Nanobody design against a Bdellovibrio KH domain-containing protein

The nanobody covers a surface made of a short helical stretch, the charged and glycine-containing loops around it, and part of the C-terminal tail. The target is a KH domain-containing protein from an unclassified Bdellovibrio, and the sequence used may be just one domain of it. All structures here are predictions, and every outcome is computed from their interfaces rather than measured.

Target sequence: MSSRVHLPGTEISNTFISSHSQEDIRKDIGSLLKTILQRIVRNPNDVMVTYLIGDRTTVYSVAVHLDDYGYLLGRKGATINSLRSIARAMLARHEIRAVVDAPHTPFNGNQDDSY

Starting nanobody: QVQLVESGGGLVQAGGSLRLSCAASESLDDLYAVGWFRQAPGPEREFVATINLLDGSTYYRNSVKGRFTISRDNAKNTVYLQMNNMKPEDTAVYYCAALGLDPDDPGKLKLYWGQGTQVTVSS

Here is the predicted structure of the unmutated complex.
Amino acid sequence: MSSRVHLPGTEISNTFISSHSQEDIRKDIGSLLKTILQRIVRNPNDVMVTYLIGDRTTVYSVAVHLDDYGYLLGRKGATINSLRSIARAMLARHEIRAVVDAPHTPFNGNQDDSY
Amino acid sequence: QVQLVESGGGLVQAGGSLRLSCAASESLDDLYAVGWFRQAPGPEREFVATINLLDGSTYYRNSVKGRFTISRDNAKNTVYLQMNNMKPEDTAVYYCAALGLDPDDPGKLKLYWGQGTQVTVSS
Repeated sequence: MSSRVHLPGTEISNTFISSHSQEDIRKDIGSLLKTILQRIVRNPNDVMVTYLIGDRTTVYSVAVHLDDYGYLLGRKGATINSLRSIARAMLARHEIRAVVDAPHTPFNGNQDDSY
Repeated sequence: QVQLVESGGGLVQAGGSLRLSCAASESLDDLYAVGWFRQAPGPEREFVATINLLDGSTYYRNSVKGRFTISRDNAKNTVYLQMNNMKPEDTAVYYCAALGLDPDDPGKLKLYWGQGTQVTVSS
């Protein structure tokens, strides 16, 4: 954890490396969310976590098998809200605001005019 | 098991207003979403409006945006559809639907339906 050494001169590359580092952190957090969900659901092979990068906001989109959305959400949303809190805490260390979204539900959100 | 009871349907003149109610037998805090669907003569129910009960966000069929408003009253376990500036094409049986857990399989979501209420808009 504290093994990183900061040396003068590396900071000229640090804008590029810092941008690359934030991407590595986003990937690591996405993989962690996926691993957690794979331990919760019955169909771990259908768990997908992707993300989009906004200005200082990273939106993680989470999808599970249709038969596992009850596990993803939890009673009163407790599970999805806990995942949101964990992701937010982990990315706040790196000054990245995280939002966790589960856009694919049978009749919530991103639906068009037909059902 | 969640029971849903719609009320407030009836006959209205074009340009008029109606308010539909959907009373749930369980606390709205135990549901994930409630929506309104409608079926005119024909094979399919069409989506009208939904409210996400976890975050309060709302979504509408394009043809009703600006005319219809979905809302909730947690104290009464009731979701409302306020329908303004009604048009003859709004004529349909309106159904309330709620998304909750399947009591037989808590990994699954289940869609619960009400019995429907007739809305007729005369020209």

Numbering runs sequentially along each chain and follows no antibody scheme. At the start, the binder's CDR3 lies along target residues D67 to G70 and reaches R42, CDR1 meets target L73, G74 and K76, and both CDR and framework side chains surround target F107. Substitutions always refer to the binder. Each variant is built on the current lead, initially the starting nanobody, and compared with it.

K108Y, in CDR3, scores far below the starting design. The lysine rests against target D67, whereas the tyrosine variant cannot be placed reliably on the target. A flexible, positive side chain probably suits this acidic loop better than a bulky neutral ring. The lysine stays.

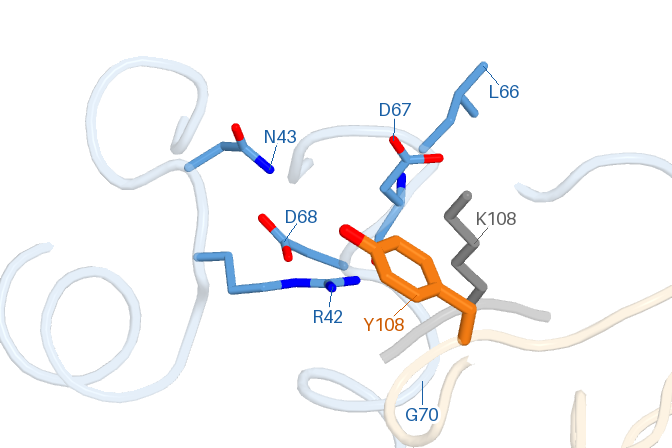
K108Y laid onto the earlier design's pose near target R42, D67 and D68, with the old side chain in gray, the new one in orange and target residues in blue. Here and below, any dashes link polar atoms that lie close in one sampled model; some don't hold up in repeat predictions, and the text doesn't count them.

Y32T/V34F/D105Y is a much poorer predicted binder and is dropped. In the current lead, Y32 of CDR1 touches target L73 and hydrogen-bonds to the G74 backbone, V34 grazes target F107, and D105 of CDR3 forms a salt bridge with target R42. The variant shrinks one side chain, enlarges another and removes a charge. It has no dependable binding geometry, and the loss cannot be assigned to any one change.

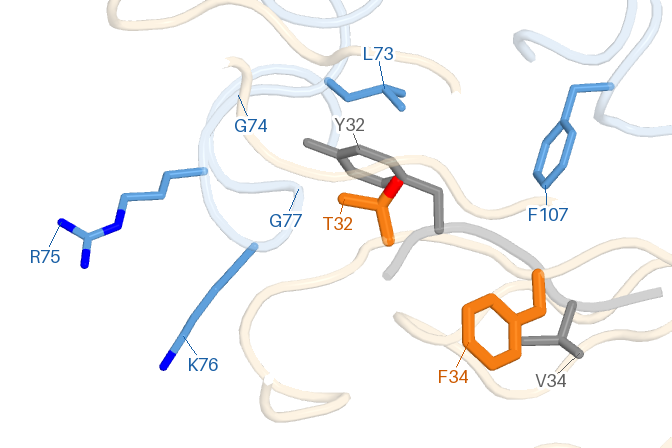
Y32T and V34F, shown with target L73 to G77 and F107.

With N52R/L99E, predicted binding is stronger. N52 in CDR2 has no consistent partner, but arginine hydrogen-bonds to the backbone of target H104 and lies against P106. In CDR3, L99 offers only a nonpolar contact with target F107. Glutamate keeps that contact, adds P106, and hydrogen-bonds to H104 and the F107 backbone. Elsewhere, binder A33, F37 and L109 gain contacts with target P106, N110 and H104 respectively, while binder D30 loses its salt bridge to target K76. Long polar side chains seem to suit the tail because they can both lie along its rings and satisfy its backbone groups. The pair shares the credit, and this variant becomes the current lead.

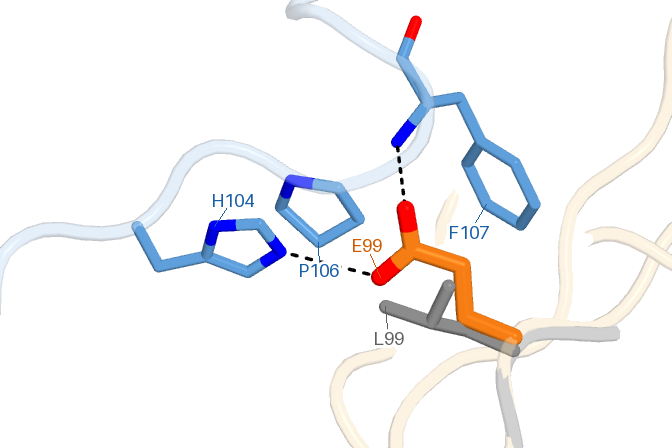
L99E beside target H104, P106 and F107.

Y32V leaves predicted affinity about unchanged. Valine still touches target L73 but cannot make the tyrosine's hydrogen bond to the G74 backbone. This suggests that neither that bond nor the ring is essential, and that a small hydrophobic side chain can cover L73 adequately. The current lead keeps its tyrosine.

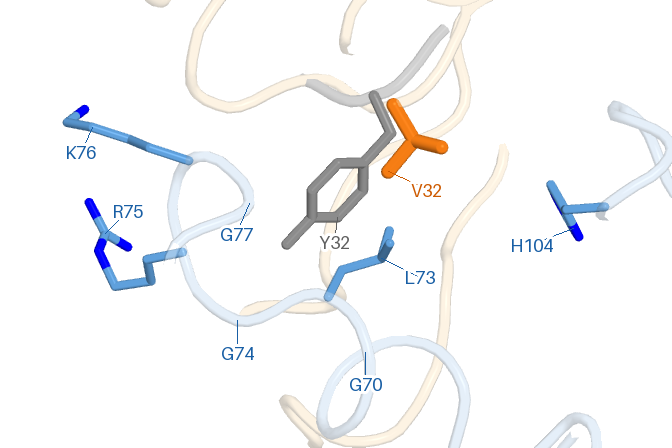
Y32V with target L73, G74 and neighboring residues.

Y32Q/V34I/Y59R is computed to be unfavorable. Glutamine keeps the contact with target L73 and gives up the bond to G74, while isoleucine, like the valine before it, only brushes target F107. In CDR2, Y59 has no regular partner in the current lead, and arginine there reaches target Q111. Binder P106 gains a contact with target Y71, but binder R52 loses target P106. That loss, or a polar amide against L73, may contribute, although the contacts give no clear cause. None of these substitutions is kept.

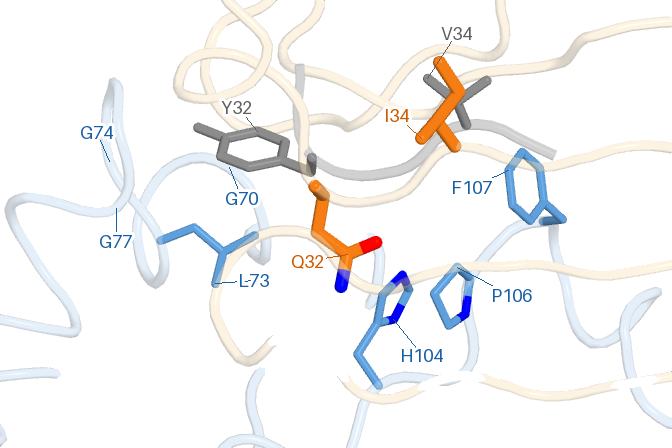
Y32Q and V34I with target L73, G74, F107 and nearby residues.

Predicted binding is far weaker for E99Y/L101S, both in CDR3, and no trustworthy complex emerges. Tyrosine replaces the carboxylate that bonds to target H104 and the F107 backbone. Serine removes most of the leucine side chain that lies against target G70 and R75. Either change could plausibly loosen the loop's hold, and the current lead is retained.

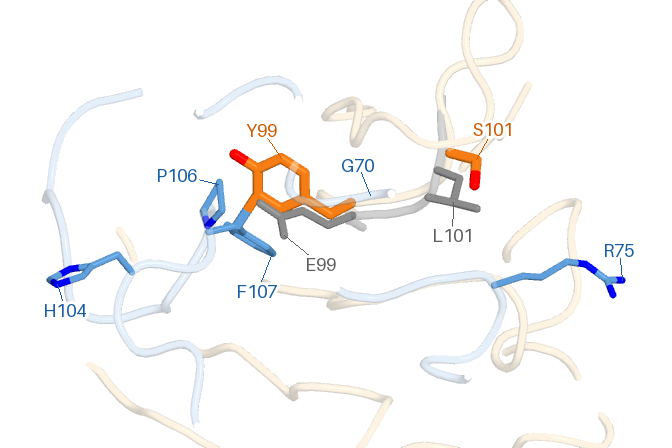
E99Y and L101S with target G70, R75, H104, P106 and F107.

Y59F scores about level with the current lead. Neither tyrosine nor phenylalanine at this CDR2 position holds a persistent contact with the target, so the hydroxyl appears to matter little. The substitution is not carried forward.

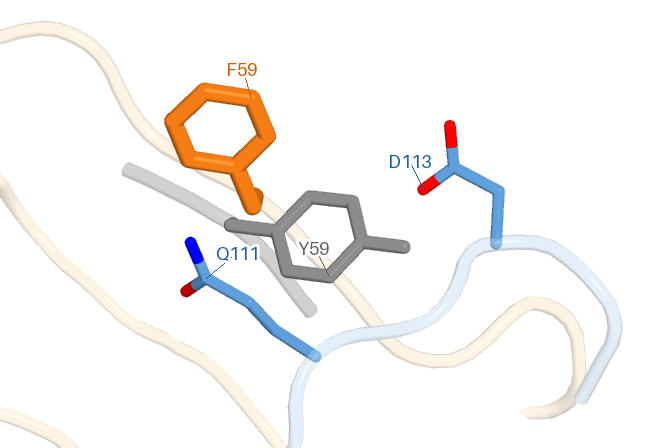
Y59F near target Q111 and D113.

L111S, in CDR3, gives a better predicted binder. Leucine sits against target F107, whereas serine hardly reaches it. Binder T50 also loses contact with that ring, and binder D30 regains its salt bridge with target K76. The local contacts alone do not explain the gain. One possibility is that a small side chain gives the tail room to settle and lets CDR1 sit more favorably. S111 joins the current lead.

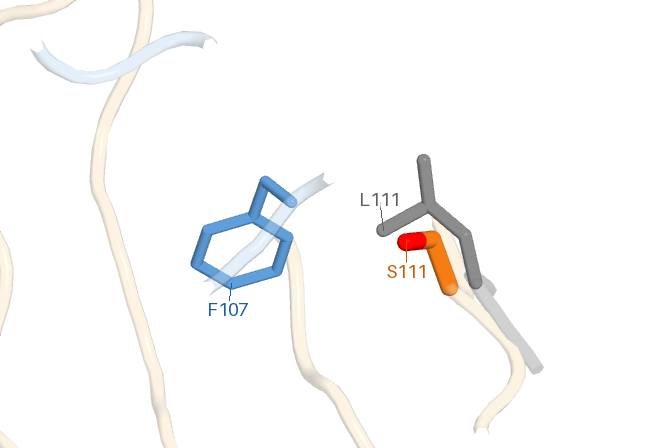
L111S beside target F107.

Predicted affinity is higher with L31I/Y32F/G107A. Position 31 in CDR1 has no lasting target contact as either leucine or isoleucine. F32 keeps target L73 and lacks the hydroxyl for the bond to G74. In CDR3, A107 preserves the glycine's backbone hydrogen bonds to target Y69 and G70, and adds contacts with R42 and Y71. CDR1 also shifts, so that binder D29 touches target K76 and binder D30 moves its salt bridge from K76 to R75, which it now lies against. The alanine methyl may fill a small space without disturbing the backbone pairing, but its effect is not isolated. All three substitutions pass into the current lead.

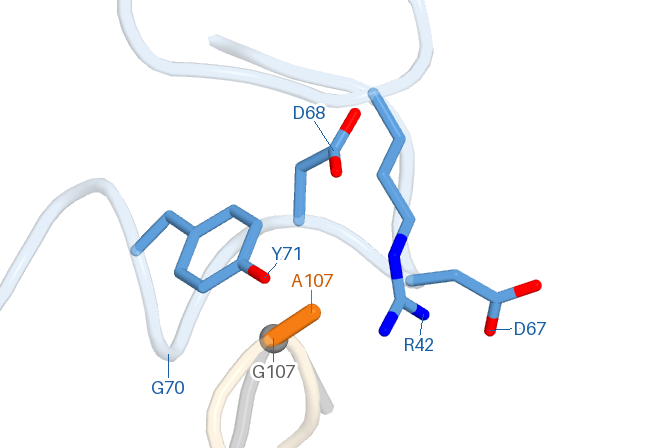
G107A with target R42, D67, D68, G70 and Y71.

D105Y, this time alone, scores below the current lead. The CDR3 aspartate forms a salt bridge with target R42, and the tyrosine finds no stable partner. A new salt bridge between binder K108 and target D67 evidently does not compensate. The result argues for a negative charge opposite R42, and D105 stays.

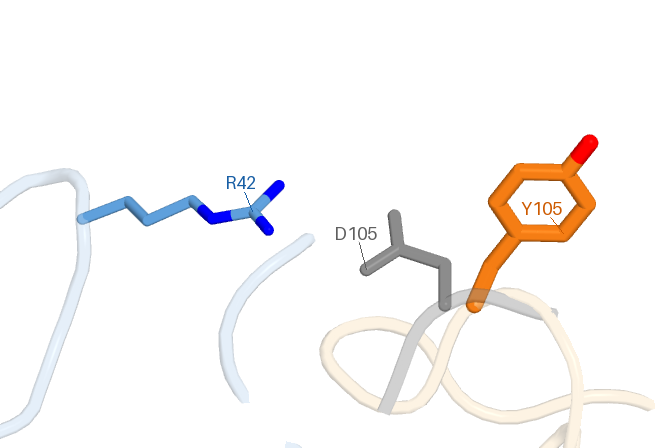
D105Y near target R42.

For A97L/A98V, at the base of CDR3, predicted binding is weaker. Position 97 touches target F107 before and after, and position 98 remains at the fringe of that ring, so the added bulk brings these residues no new partner. Binder N62 gains a contact with target Y115, but binder D55 comes close to target D101, an approach of like charges. Crowding or repulsion could account for the result, and both alanines are retained.

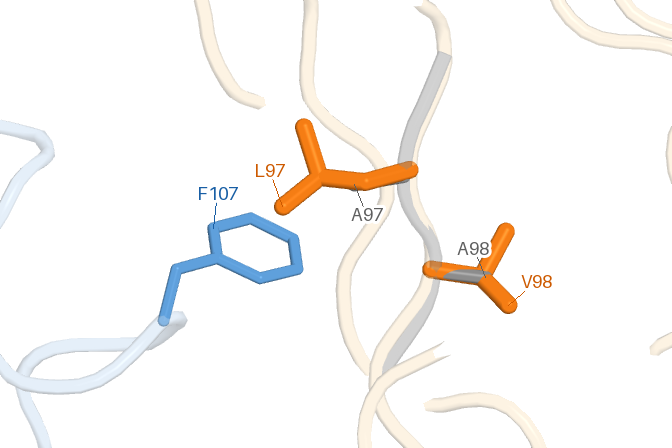
A97L and A98V beside target F107.

L54V/L101H/A107L is computed to be strongly unfavorable, with no well-defined placement on the target. Valine shortens the CDR2 side chain that meets target G77, and histidine puts a polar ring where leucine lies against target G70 and R75. At binder position 107, leucine adds bulk beside target R42 and Y71, where the backbones pair closely. Any of these could be responsible, and the variant is set aside.

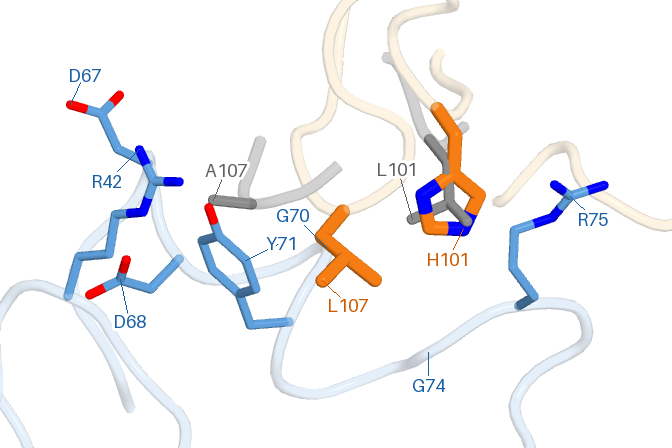
A107L and L101H with target R42, G70, Y71, R75 and adjacent residues.

L109I/S111E, both in CDR3, scores well below the current lead and is discarded. L109 spans target Y69, L73 and H104, linking the helix to the tail, whereas isoleucine reaches only Y69. Glutamate restores a firmer contact with target F107 than serine makes and hydrogen-bonds to target N108, while binder N62 picks up target D113. Despite these additions, the loss is large. It may come from isoleucine branching too near the backbone to span the site, from renewed bulk at binder position 111, or from both.

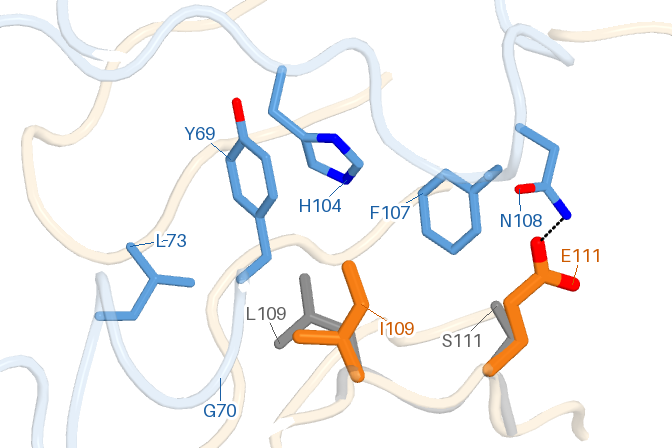
L109I and S111E with target Y69, L73, H104, F107 and N108.

Predicted affinity is much lower for L101E/L109F/S111Y, and the binding mode is unresolved. Glutamate replaces the leucine against target G70 and R75, and having an arginine nearby does not rescue the variant. Rings replace both the leucine that spans target Y69, L73 and H104 and the serine at the edge of F107. Overfilling is a plausible reading, though the three CDR3 changes cannot be separated. The current lead stands.

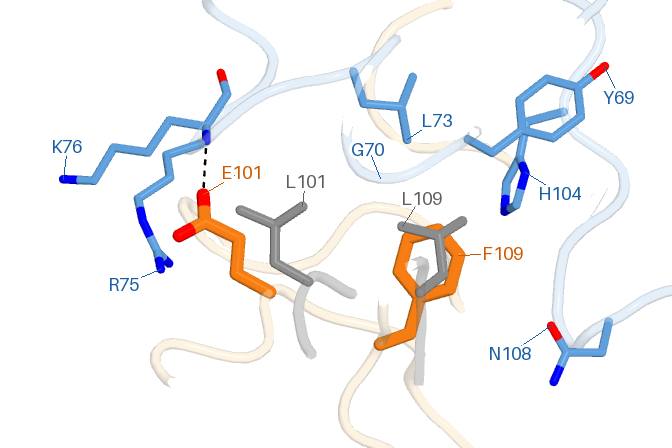
L109F and L101E with target Y69, G70, L73, R75, H104 and their neighbors.

D30E/F32R, in CDR1, makes a far poorer predicted binder, whose position on the target is uncertain. D30 lies against target R75, forms a salt bridge with it and hydrogen-bonds to the K76 backbone. Glutamate keeps the charge but changes its reach. Arginine replaces the hydrophobic cover on target L73 with a positive charge near R75 and K76. Both are possible liabilities, and neither is adopted.

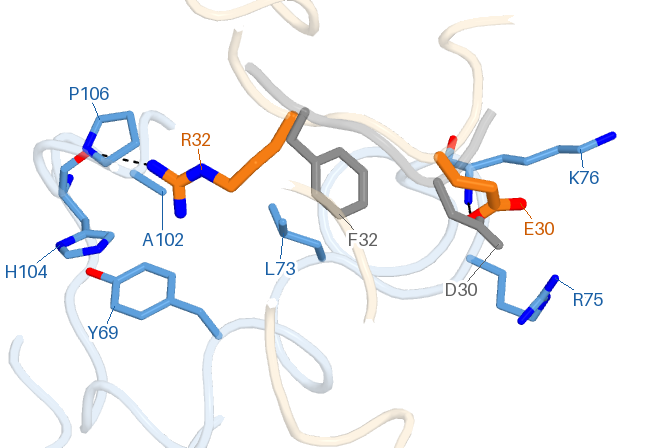
F32R and D30E with target L73, R75, K76 and surrounding residues.

With A107D, predicted binding is much weaker. Alanine touches target R42 and Y71 and pairs its backbone with Y69 and G70. Aspartate forms a salt bridge with R42 and both touches and hydrogen-bonds to Y71, but the backbone pairing moves to G70 and Y71. Binder D105 loses its own salt bridge with R42, binder D55 approaches the like-charged target D101, and binder F32 gains target G77. The new salt bridge thus only replaces an existing one, probably at the cost of shifting the loop and confining a charge near target D67 and D68. Alanine remains.

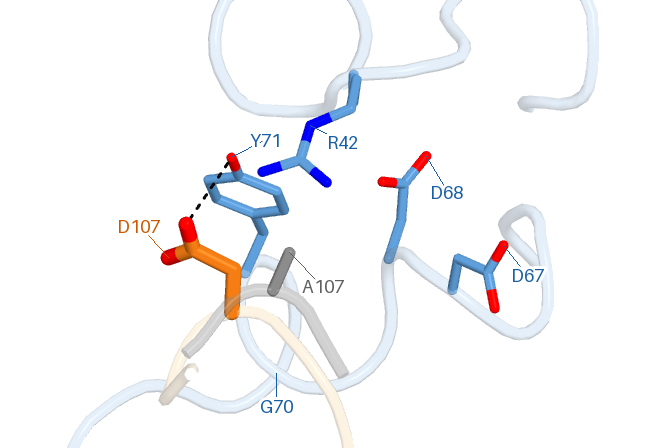
A107D with target R42, D67, D68, G70 and Y71.

F32Y/E99L/A107G, which restores three starting residues, scores far below the current lead. Tyrosine touches target L73 just as phenylalanine does. Leucine keeps target F107 but loses P106 and the glutamate's hydrogen bonds to the tail. Glycine gives up target R42 and Y71 and pairs only with the G70 backbone. Contacts of binder D30 with target R75, A33 with P106 and L109 with H104 also recede. This supports the value of E99 and A107 together without ranking them, and the reversions are not kept.

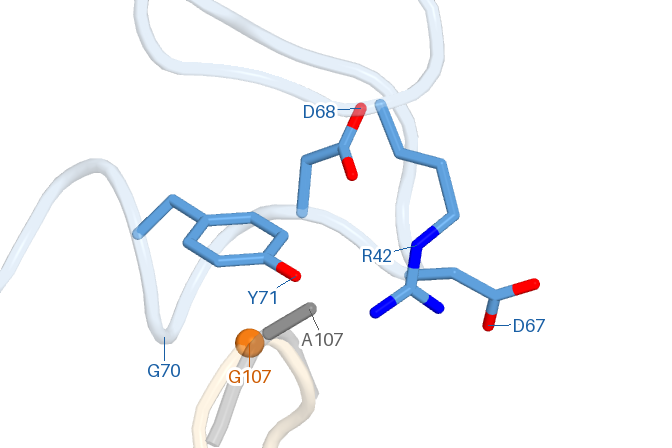
A107G with target R42, D67, D68, G70 and Y71.

The best design overall is L31I/Y32F/N52R/L99E/G107A/L111S. Its predicted binding is far stronger than that of the starting nanobody, and its interface is modelled with confidence.

Final nanobody: QVQLVESGGGLVQAGGSLRLSCAASESLDDIFAVGWFRQAPGPEREFVATIRLLDGSTYYRNSVKGRFTISRDNAKNTVYLQMNNMKPEDTAVYYCAAEGLDPDDPAKLKSYWGQGTQVTVSS

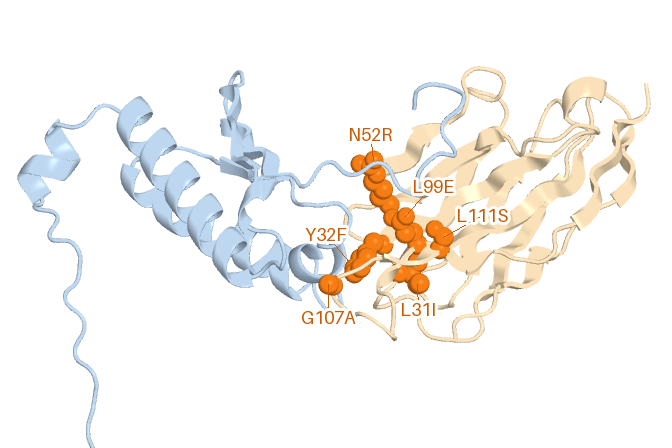
The whole final complex, with the target in pale blue, the binder in pale orange and the side chains that differ from the start as orange spheres.

The predictions favor a binder that holds the target's helical stretch and tail together. Along the helix, they favor a small, uncharged residue at binder position 107, with alanine pairing its backbone to target Y69 and G70. Leucines at binder positions 101 and 109 cover target G70/R75 and Y69/L73/H104 respectively, and a hydrophobic side chain at 32 covers L73. On the tail, they favor the long polar pair R52 and E99 against target H104 to F107, with binder A33, F37 and A97 around the F107 ring and a small serine at 111. Around the edge, the preferred charges complement the target's, with binder D105 opposite R42, K108 beside D67 and D30 against R75.

Single substitutions argue against tyrosine at binder positions 105 and 108 and aspartate at 107. Combined substitutions suggest, less firmly, avoiding extra bulk at 97, 98, 107 and 111, polar or charged residues at 32, and replacement of the leucines at 101 and 109. The hydroxyls of binder Y32 and Y59 appear dispensable. A new contact is not enough to raise predicted affinity on this surface, particularly if it disturbs the backbone pairing or takes an existing partner's place.